# Antibody Fv replacements against a Lysobacter PqqD family protein

The binder covers a surface of the Lysobacter PqqD family protein made mostly of β-strands, where arginines lie among aromatic and aliphatic side chains, together with a short helical stretch. All structures and outcomes here come from computational prediction, and no binding has been measured.

Target: MNADDSVRKADGVRWRPVPQAECLMVFSPHSGRIHWLALDTWLLFELCDGRNVDAVARGYAELAGDKLGGGDARARAERGLASLLGSRLIEAAPA

Starting Fv: VH: EVKLLESGPGLVAPSESLSITCTISGFSVTDAFLSWIRQPPGKGLEWLGVIDPKGNTEFNSLFKSRLSITRDNSKSQVFLEMDSLQTDDTAMYYCAKSWSEDPSYYWGQGTSVTVSS VL: EIVMTQSPKFMSTSIGDRVNITCKATQNIGWWLTWYQQKPGQSPQALIFLADFRLTGVPARFTGSGSGTDFTLTINNVKSEDLADYFCLQEYEYPYTFGSGTKLEIK

In silico complex, binder last:
Amino acid sequence: MNADDSVRKADGVRWRPVPQAECLMVFSPHSGRIHWLALDTWLLFELCDGRNVDAVARGYAELAGDKLGGGDARARAERGLASLLGSRLIEAAPA
Amino acid sequence: EVKLLESGPGLVAPSESLSITCTISGFSVTDAFLSWIRQPPGKGLEWLGVIDPKGNTEFNSLFKSRLSITRDNSKSQVFLEMDSLQTDDTAMYYCAKSWSEDPSYYWGQGTSVTVSS
Amino acid sequence: EIVMTQSPKFMSTSIGDRVNITCKATQNIGWWLTWYQQKPGQSPQALIFLADFRLTGVPARFTGSGSGTDFTLTINNVKSEDLADYFCLQEYEYPYTFGSGTKLEIK
Repeated sequence: MNADDSVRKADGVRWRPVPQAECLMVFSPHSGRIHWLALDTWLLFELCDGRNVDAVARGYAELAGDKLGGGDARARAERGLASLLGSRLIEAAPA
Repeated sequence: EVKLLESGPGLVAPSESLSITCTISGFSVTDAFLSWIRQPPGKGLEWLGVIDPKGNTEFNSLFKSRLSITRDNSKSQVFLEMDSLQTDDTAMYYCAKSWSEDPSYYWGQGTSVTVSS
Repeated sequence: EIVMTQSPKFMSTSIGDRVNITCKATQNIGWWLTWYQQKPGQSPQALIFLADFRLTGVPARFTGSGSGTDFTLTINNVKSEDLADYFCLQEYEYPYTFGSGTKLEIK
């Protein structure tokens, strides 16, 4: 997954917040399963609106408020995006 | 194999309390949403409340002051407590599983509760 | 709380007919609607979740449609075993609420 690739929520996925459980429930017709996204992965999923991976990483670093230890926000964002892509909850496309 | 089985008192006197146990097998109580629903004779379904995977509860506002939902994870049981029963609380009481990684819905067969002197 | 208005309350139909049962929500619930069937003397069983996804084992003659506020359960080619009460349930926000139900009878 390259920095210039665009990422968006996969076609047909449906979701709702479950605030009391601090998670997002996402159904994917591609996986046939319900996925429970913890707060970090939920934030990344929200940012997948067609912007590129670099923009997701910047937004994640800004909104998470995480104490990043230098460049860790990018690496965490990329791992989260890879997880979302592997679960078929997002799609990636070359710029 | 997923199963839910409700066990309750059958007959309750007015103003007394109700306690119903839902015994679960085939999944962990911490992996799904577990709801309580009742159905008065010849009437529709009334959602009473839910316990989520983390143990948080939510209740129907009409019953909230009288309801408690708890669970014992080691026994695979979920409990409904209802106080101050009246005759219009006579109903079939169900526990139901929804929303886990598997998009599946299971109901118990229900337990009948009659409130009568 | 969200009110689910279900219609018709009662329907009498013939084997082979097409039946439409509707639920209307008082606010936008997206697609967070489940259809249930309750045969006489039985507990409810889910047919359709997320407005239009059929649960495993549910016959293809049952279809769900709609989103937002207006939802339809369609039963094509009605069979004698479809004699039941049908309910919608919104699972968008607490408290969850059922429709009042539709009793389907077969002539």

Numbering is sequential along each chain. The parent sequence is the best design so far.

## Light-chain Phe49Asp + Asp52Trp

Phe49Asp + Asp52Trp is flagged as probably far looser than the parent sequence in prediction. Framework Phe49 originally rests on target Phe27, and CDR-L2 Asp52 forms a salt bridge with target Arg14. The variant cannot be placed reliably, plausibly because both pairings lose their complementary chemistry.

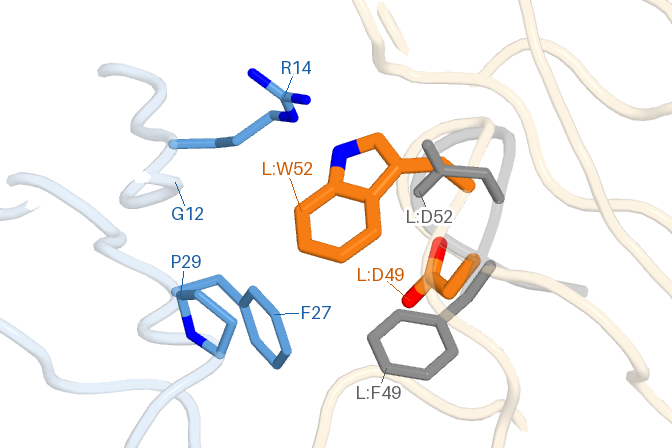
Light-chain Phe49Asp + Asp52Trp, with old side chains gray, new ones orange, and target Gly12, Arg14, Phe27 and Pro29 blue. Dashes in these pictures mark polar contacts in a single prediction; some don't hold up in repeat predictions, and the text doesn't count them.

## Light-chain Asp52Glu + Tyr96Asn

Asp52Glu + Tyr96Asn is predicted to be detrimental to binding. Glutamate keeps the charge that pairs with target Arg14 but lengthens it, while asparagine may be too short for the tyrosine's hydrogen bond to target Arg16. No dependable structure emerges to test either idea.

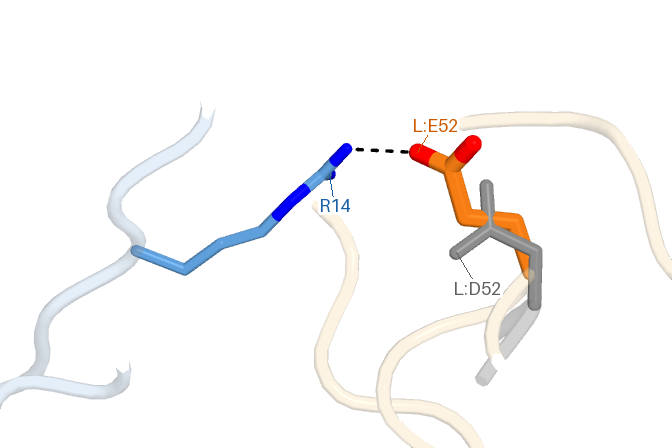
Light-chain Asp52Glu beside target Arg14.

## Heavy-chain Trp99Leu + Glu101Met

Predicted engagement of the target wanes with Trp99Leu + Glu101Met. In the parent's CDR-H3, Trp99 lies against target Arg16, Met25 and Trp36, while Glu101 pairs with target Arg33 and bonds backbone to backbone with target Ile34. The variant's placement is uncertain, perhaps for want of the broad ring or the charge.

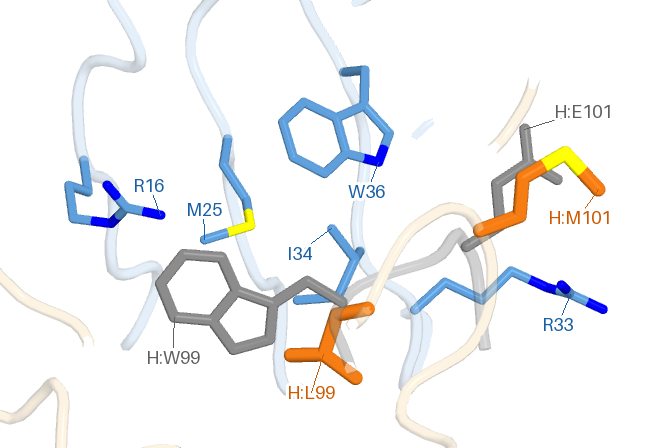
Heavy-chain Trp99Leu + Glu101Met with target Arg16, Met25, Arg33, Ile34 and Trp36.

## Heavy-chain Asp52Leu + light-chain Tyr92Trp

Prediction flags Asp52Leu + Tyr92Trp as probably tighter, and both carry forward. The CDR-H2 leucine settles against target Gln20 and Ala21, and the CDR-L3 tryptophan against target Arg16, all previously just grazed from these positions. Better packing may outweigh heavy-chain Lys54 losing its contacts with target Ala21.

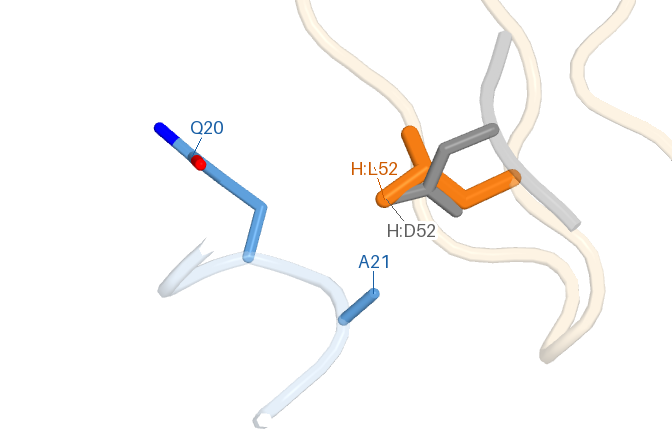
Heavy-chain Asp52Leu beside target Gln20 and Ala21.

## Heavy-chain Asp31Glu + Pro53Phe

Asp31Glu + Pro53Phe is expected to benefit binding and joins the parent sequence. Position 31 makes no lasting contact either way, but Phe53 reaches target Trp36, which proline does not. This aromatic contact is the likelier contributor, although light-chain contacts also shift.

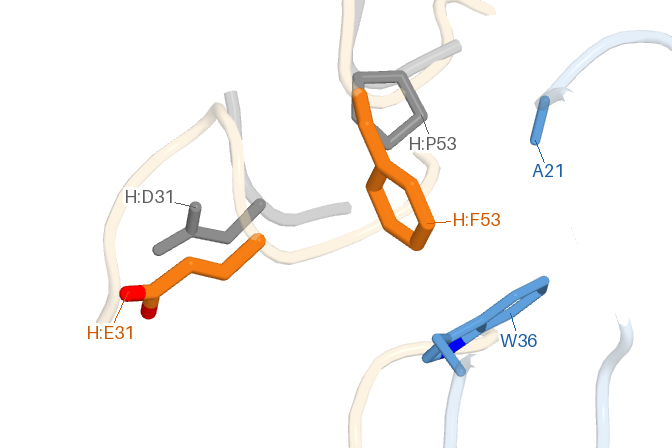
Heavy-chain Asp31Glu + Pro53Phe with target Ala21 and Trp36.

## Heavy-chain Phe53Met + light-chain Asp52Phe

Modelled engagement falls sharply with Phe53Met + Asp52Phe. The design gives up both the ring against target Trp36 and the salt bridge to target Arg14. Either loss could matter, and the new contacts remain unresolved.

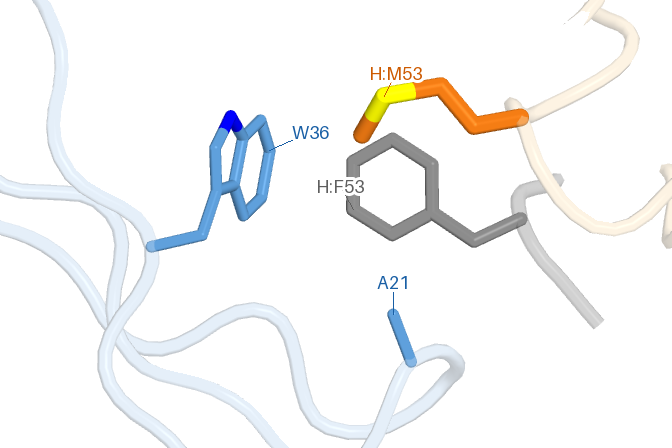
Heavy-chain Phe53Met near target Ala21 and Trp36.

## Light-chain Glu91Asp + Tyr94Phe

Glu91Asp + Tyr94Phe is computed to be probably tighter, and both CDR-L3 replacements are kept. The shorter Asp91 loses a backbone hydrogen bond to target Arg16, while Phe94 preserves packing against target Gln20. The gain may be indirect, since heavy-chain Phe53 now reaches target Ala21 and heavy-chain Trp99 reaches target Ile34.

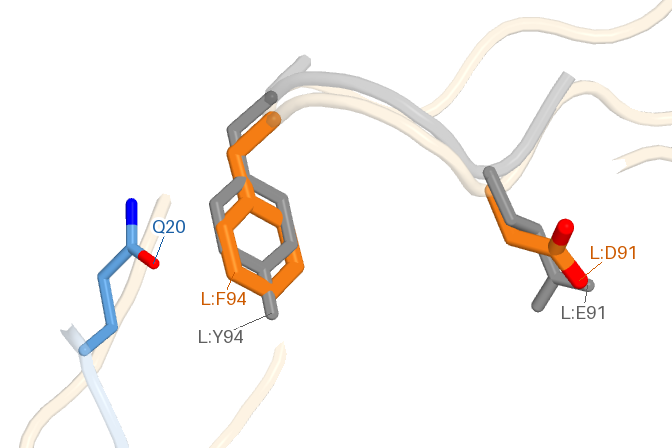
Light-chain Glu91Asp + Tyr94Phe with target Gln20.

## Light-chain Leu50Gln + Phe94Arg

Leu50Gln + Phe94Arg is predicted to harm binding relative to the parent sequence. Gln50 retains leucine's backbone hydrogen bond to target Arg14 and its contact with target Phe27. Arg94 scarcely reaches target Gln20, so lost ring packing is a plausible cause.

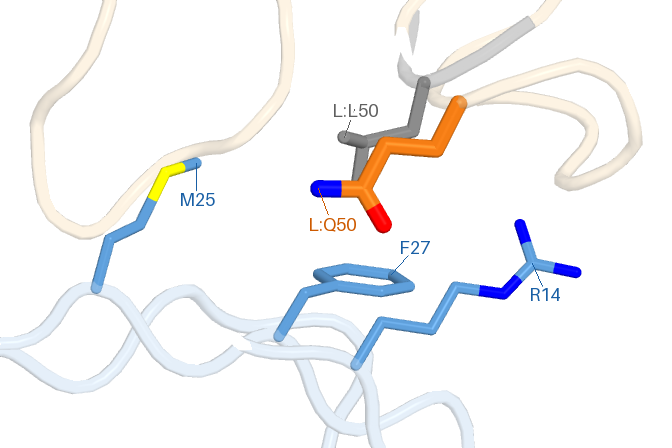
Light-chain Leu50Gln among target Arg14, Met25 and Phe27.

## Heavy-chain Phe53Pro + light-chain Phe94Tyr

Computed engagement weakens with Phe53Pro + Phe94Tyr. Tyrosine still meets target Gln20, but proline abandons target Ala21 and Trp36, suggesting that a larger hydrophobic side chain is useful at heavy-chain 53.

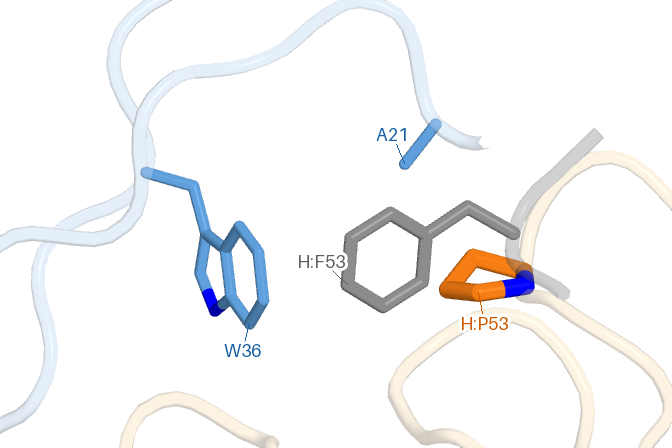
Heavy-chain Phe53Pro near target Ala21 and Trp36.

## Heavy-chain Pro103Tyr + light-chain Phe53Trp

Prediction marks Pro103Tyr + Phe53Trp as probably looser. Proline touches target Ile34, and tyrosine adds target Phe27, Gly32 and Arg33. The tryptophan keeps target Phe27 and Pro29 but loses target Arg14. The extra contacts may not repay that loss, or the loss of proline's rigidity in CDR-H3.

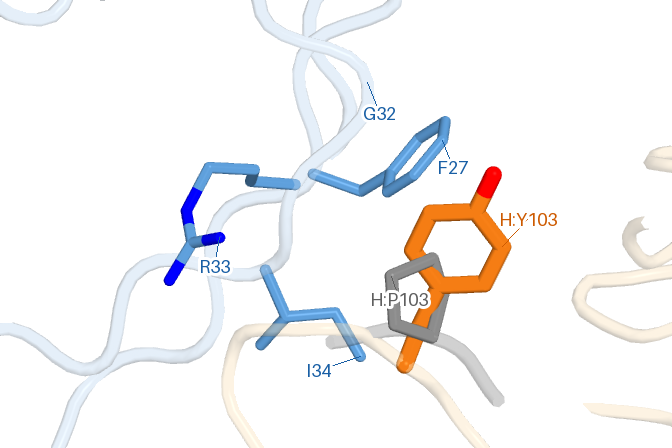
Heavy-chain Pro103Tyr with target Phe27, Gly32, Arg33 and Ile34.

## Heavy-chain Leu52Lys + light-chain Trp31Tyr

Leu52Lys + Trp31Tyr is expected to be strongly detrimental to binding. Tyrosine preserves the contact with target Arg14, but lysine largely leaves target Gln20. Heavy-chain Phe33, Phe53 and Asn56 also lose contacts, suggesting that the long, charged side chain unsettles this patch.

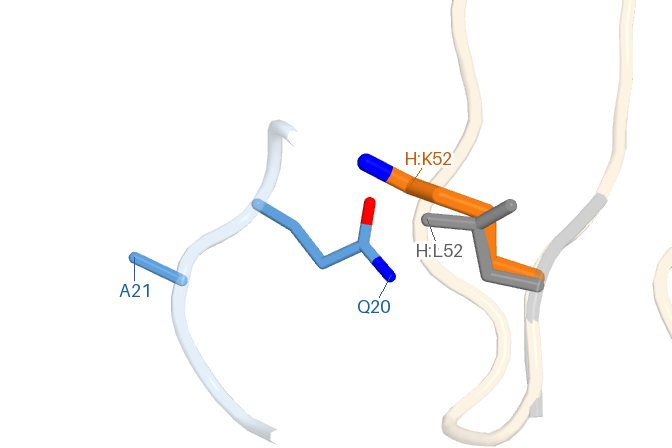
Heavy-chain Leu52Lys beside target Gln20 and Ala21.

## Heavy-chain Leu34Phe + light-chain Trp92Glu

Predicted engagement persists essentially unchanged with Leu34Phe + Trp92Glu, and the parent sequence stays. Neither heavy-chain residue makes a stable target contact. Glutamate loses tryptophan's packing against target Arg16 but keeps the backbone hydrogen bond, and its charge may compensate.

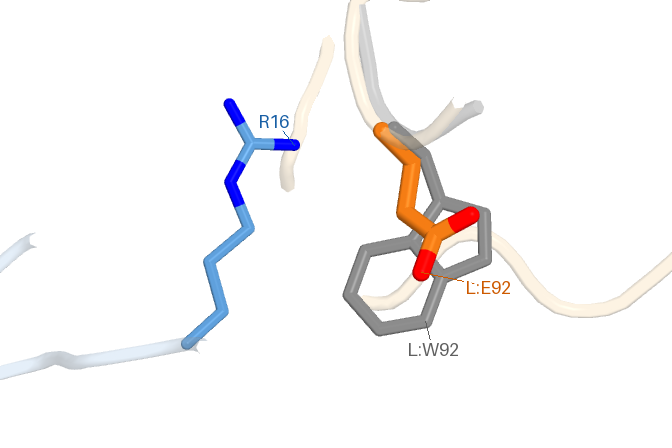
Light-chain Trp92Glu beside target Arg16.

## Light-chain Trp32Leu + Leu50Val

Trp32Leu + Leu50Val is modelled as probably indistinguishable from the parent sequence and is not kept. Leu32 holds target Arg16 and Met25 but releases target Trp15, while Val50 preserves the contacts with target Arg14 and Phe27. Heavy-chain Glu101 trades its salt bridge and its bond to target Ile34 for a backbone hydrogen bond to target Arg33, at no evident net cost.

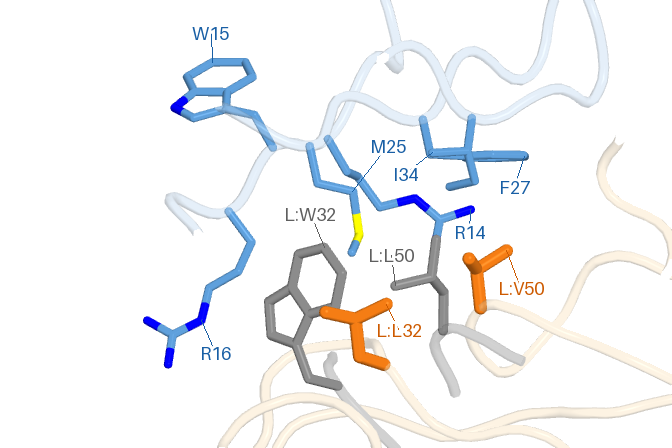
Light-chain Trp32Leu + Leu50Val with target Arg14, Trp15, Arg16, Met25 and Phe27.

## Heavy-chain Leu52Asp + Glu101Ser

Leu52Asp + Glu101Ser is predicted to impair binding. Asp52 only brushes target Gln20, where leucine packs. Ser101 keeps the backbone bond to target Ile34 but reduces the salt bridge with target Arg33 to a hydrogen bond, which may suit that charged residue less well.

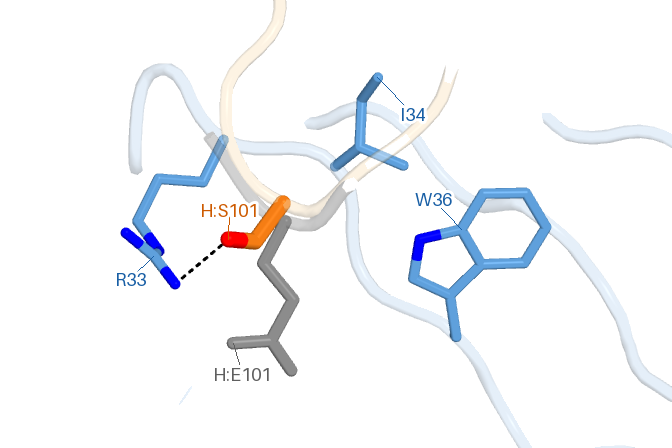
Heavy-chain Glu101Ser with target Arg33, Ile34 and Trp36.

## Heavy-chain Pro103Lys + light-chain Asp91Glu

Modelled engagement drops steeply with Pro103Lys + Asp91Glu. Glutamate regains the backbone hydrogen bond to target Arg16, but lysine loses proline's contact with target Ile34. A flexible cation may fit poorly on this arginine-rich surface.

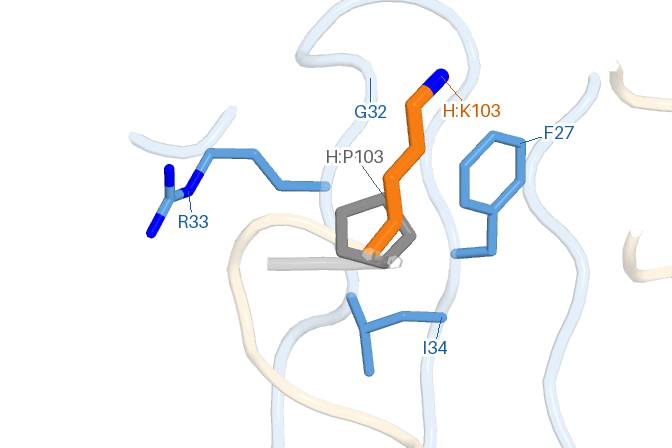
Heavy-chain Pro103Lys with target Phe27, Gly32, Arg33 and Ile34.

## Heavy-chain Tyr105Phe + light-chain Leu55His

Prediction flags Tyr105Phe + Leu55His as probably tighter, and both carry forward. These CDR-H3 and CDR-L2 positions have no persistent target contact before or after, so contacts do not explain the gain.

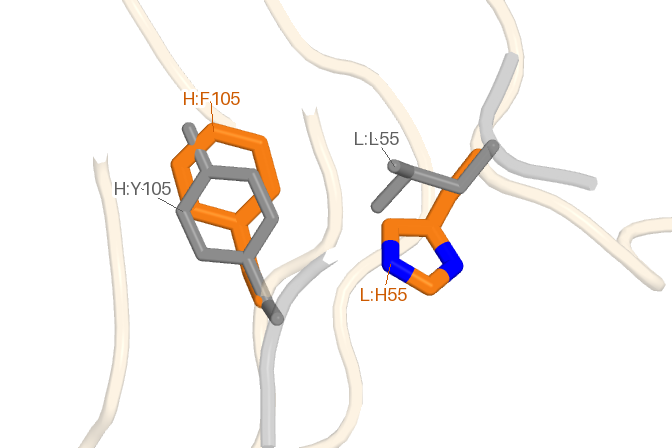
Heavy-chain Tyr105Phe + light-chain Leu55His, with no target residue near enough to draw.

## Heavy-chain Phe33Leu + light-chain Asp91Asn

Phe33Leu + Asp91Asn is expected to be highly detrimental to binding. The CDR-H1 leucine hardly reaches target Trp36, against which phenylalanine rests. Asparagine gains a backbone hydrogen bond to target Arg16 but removes a nearby negative charge. Either replacement could be responsible.

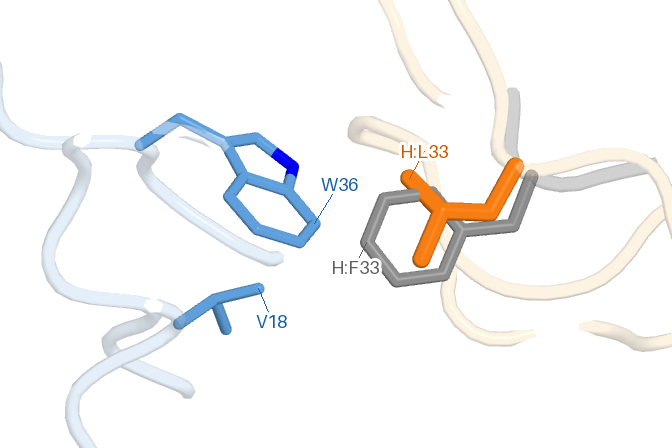
Heavy-chain Phe33Leu near target Val18 and Trp36.

## Heavy-chain Leu52Asp + Phe53Leu

Computed engagement holds roughly steady with Leu52Asp + Phe53Leu, so the parent sequence stands. Leu53 still covers target Trp36. Asp52 loses packing against target Gln20, perhaps offset as heavy-chain Asn56 takes it up and heavy-chain Lys54 moves from target Glu22 to target Ala21.

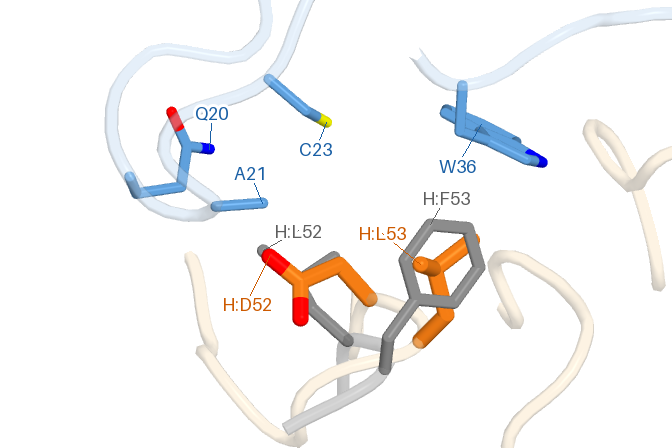
Heavy-chain Leu52Asp + Phe53Leu with target Gln20, Ala21, Cys23 and Trp36.

## The resulting design and what the predictions favor

The best design carries heavy-chain Asp31Glu + Asp52Leu + Pro53Phe + Tyr105Phe and light-chain Leu55His + Glu91Asp + Tyr92Trp + Tyr94Phe. It is predicted to bind far better than the starting Fv, with a confidently modelled interface.

Final Fv: VH: EVKLLESGPGLVAPSESLSITCTISGFSVTEAFLSWIRQPPGKGLEWLGVILFKGNTEFNSLFKSRLSITRDNSKSQVFLEMDSLQTDDTAMYYCAKSWSEDPSFYWGQGTSVTVSS VL: EIVMTQSPKFMSTSIGDRVNITCKATQNIGWWLTWYQQKPGQSPQALIFLADFRHTGVPARFTGSGSGTDFTLTINNVKSEDLADYFCLQDWEFPYTFGSGTKLEIK

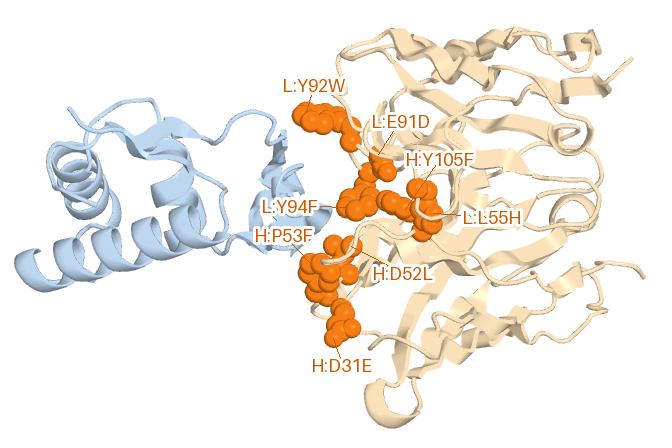
The final complex, with the target pale blue, the binder pale orange and side chains that differ from the start as orange spheres.

Because replacements come in pairs, preferences at single positions are inferences. Around target Trp36, the predictions favor aromatic heavy-chain Phe33 and Trp99, with phenylalanine or perhaps leucine at heavy-chain 53. Target Gln20 suits nonpolar packing from heavy-chain Leu52 and light-chain Phe94, although aspartate can serve at the former. Target Gly32 to Ile34 suits heavy-chain Glu101 and Pro103.

Target Arg14 and Phe27 favor light-chain Asp52 flanked by the rings of light-chain Phe49 and Phe53, and every design replacing that aspartate fares worse. Near target Arg16, light-chain 91 appears to prefer aspartate, while light-chain 32 and 92 seem more tolerant. The predictions argue against lysine at heavy-chain 52 or 103, arginine at light-chain 94, and shrinking the aromatic side chains at heavy-chain 33 and 99.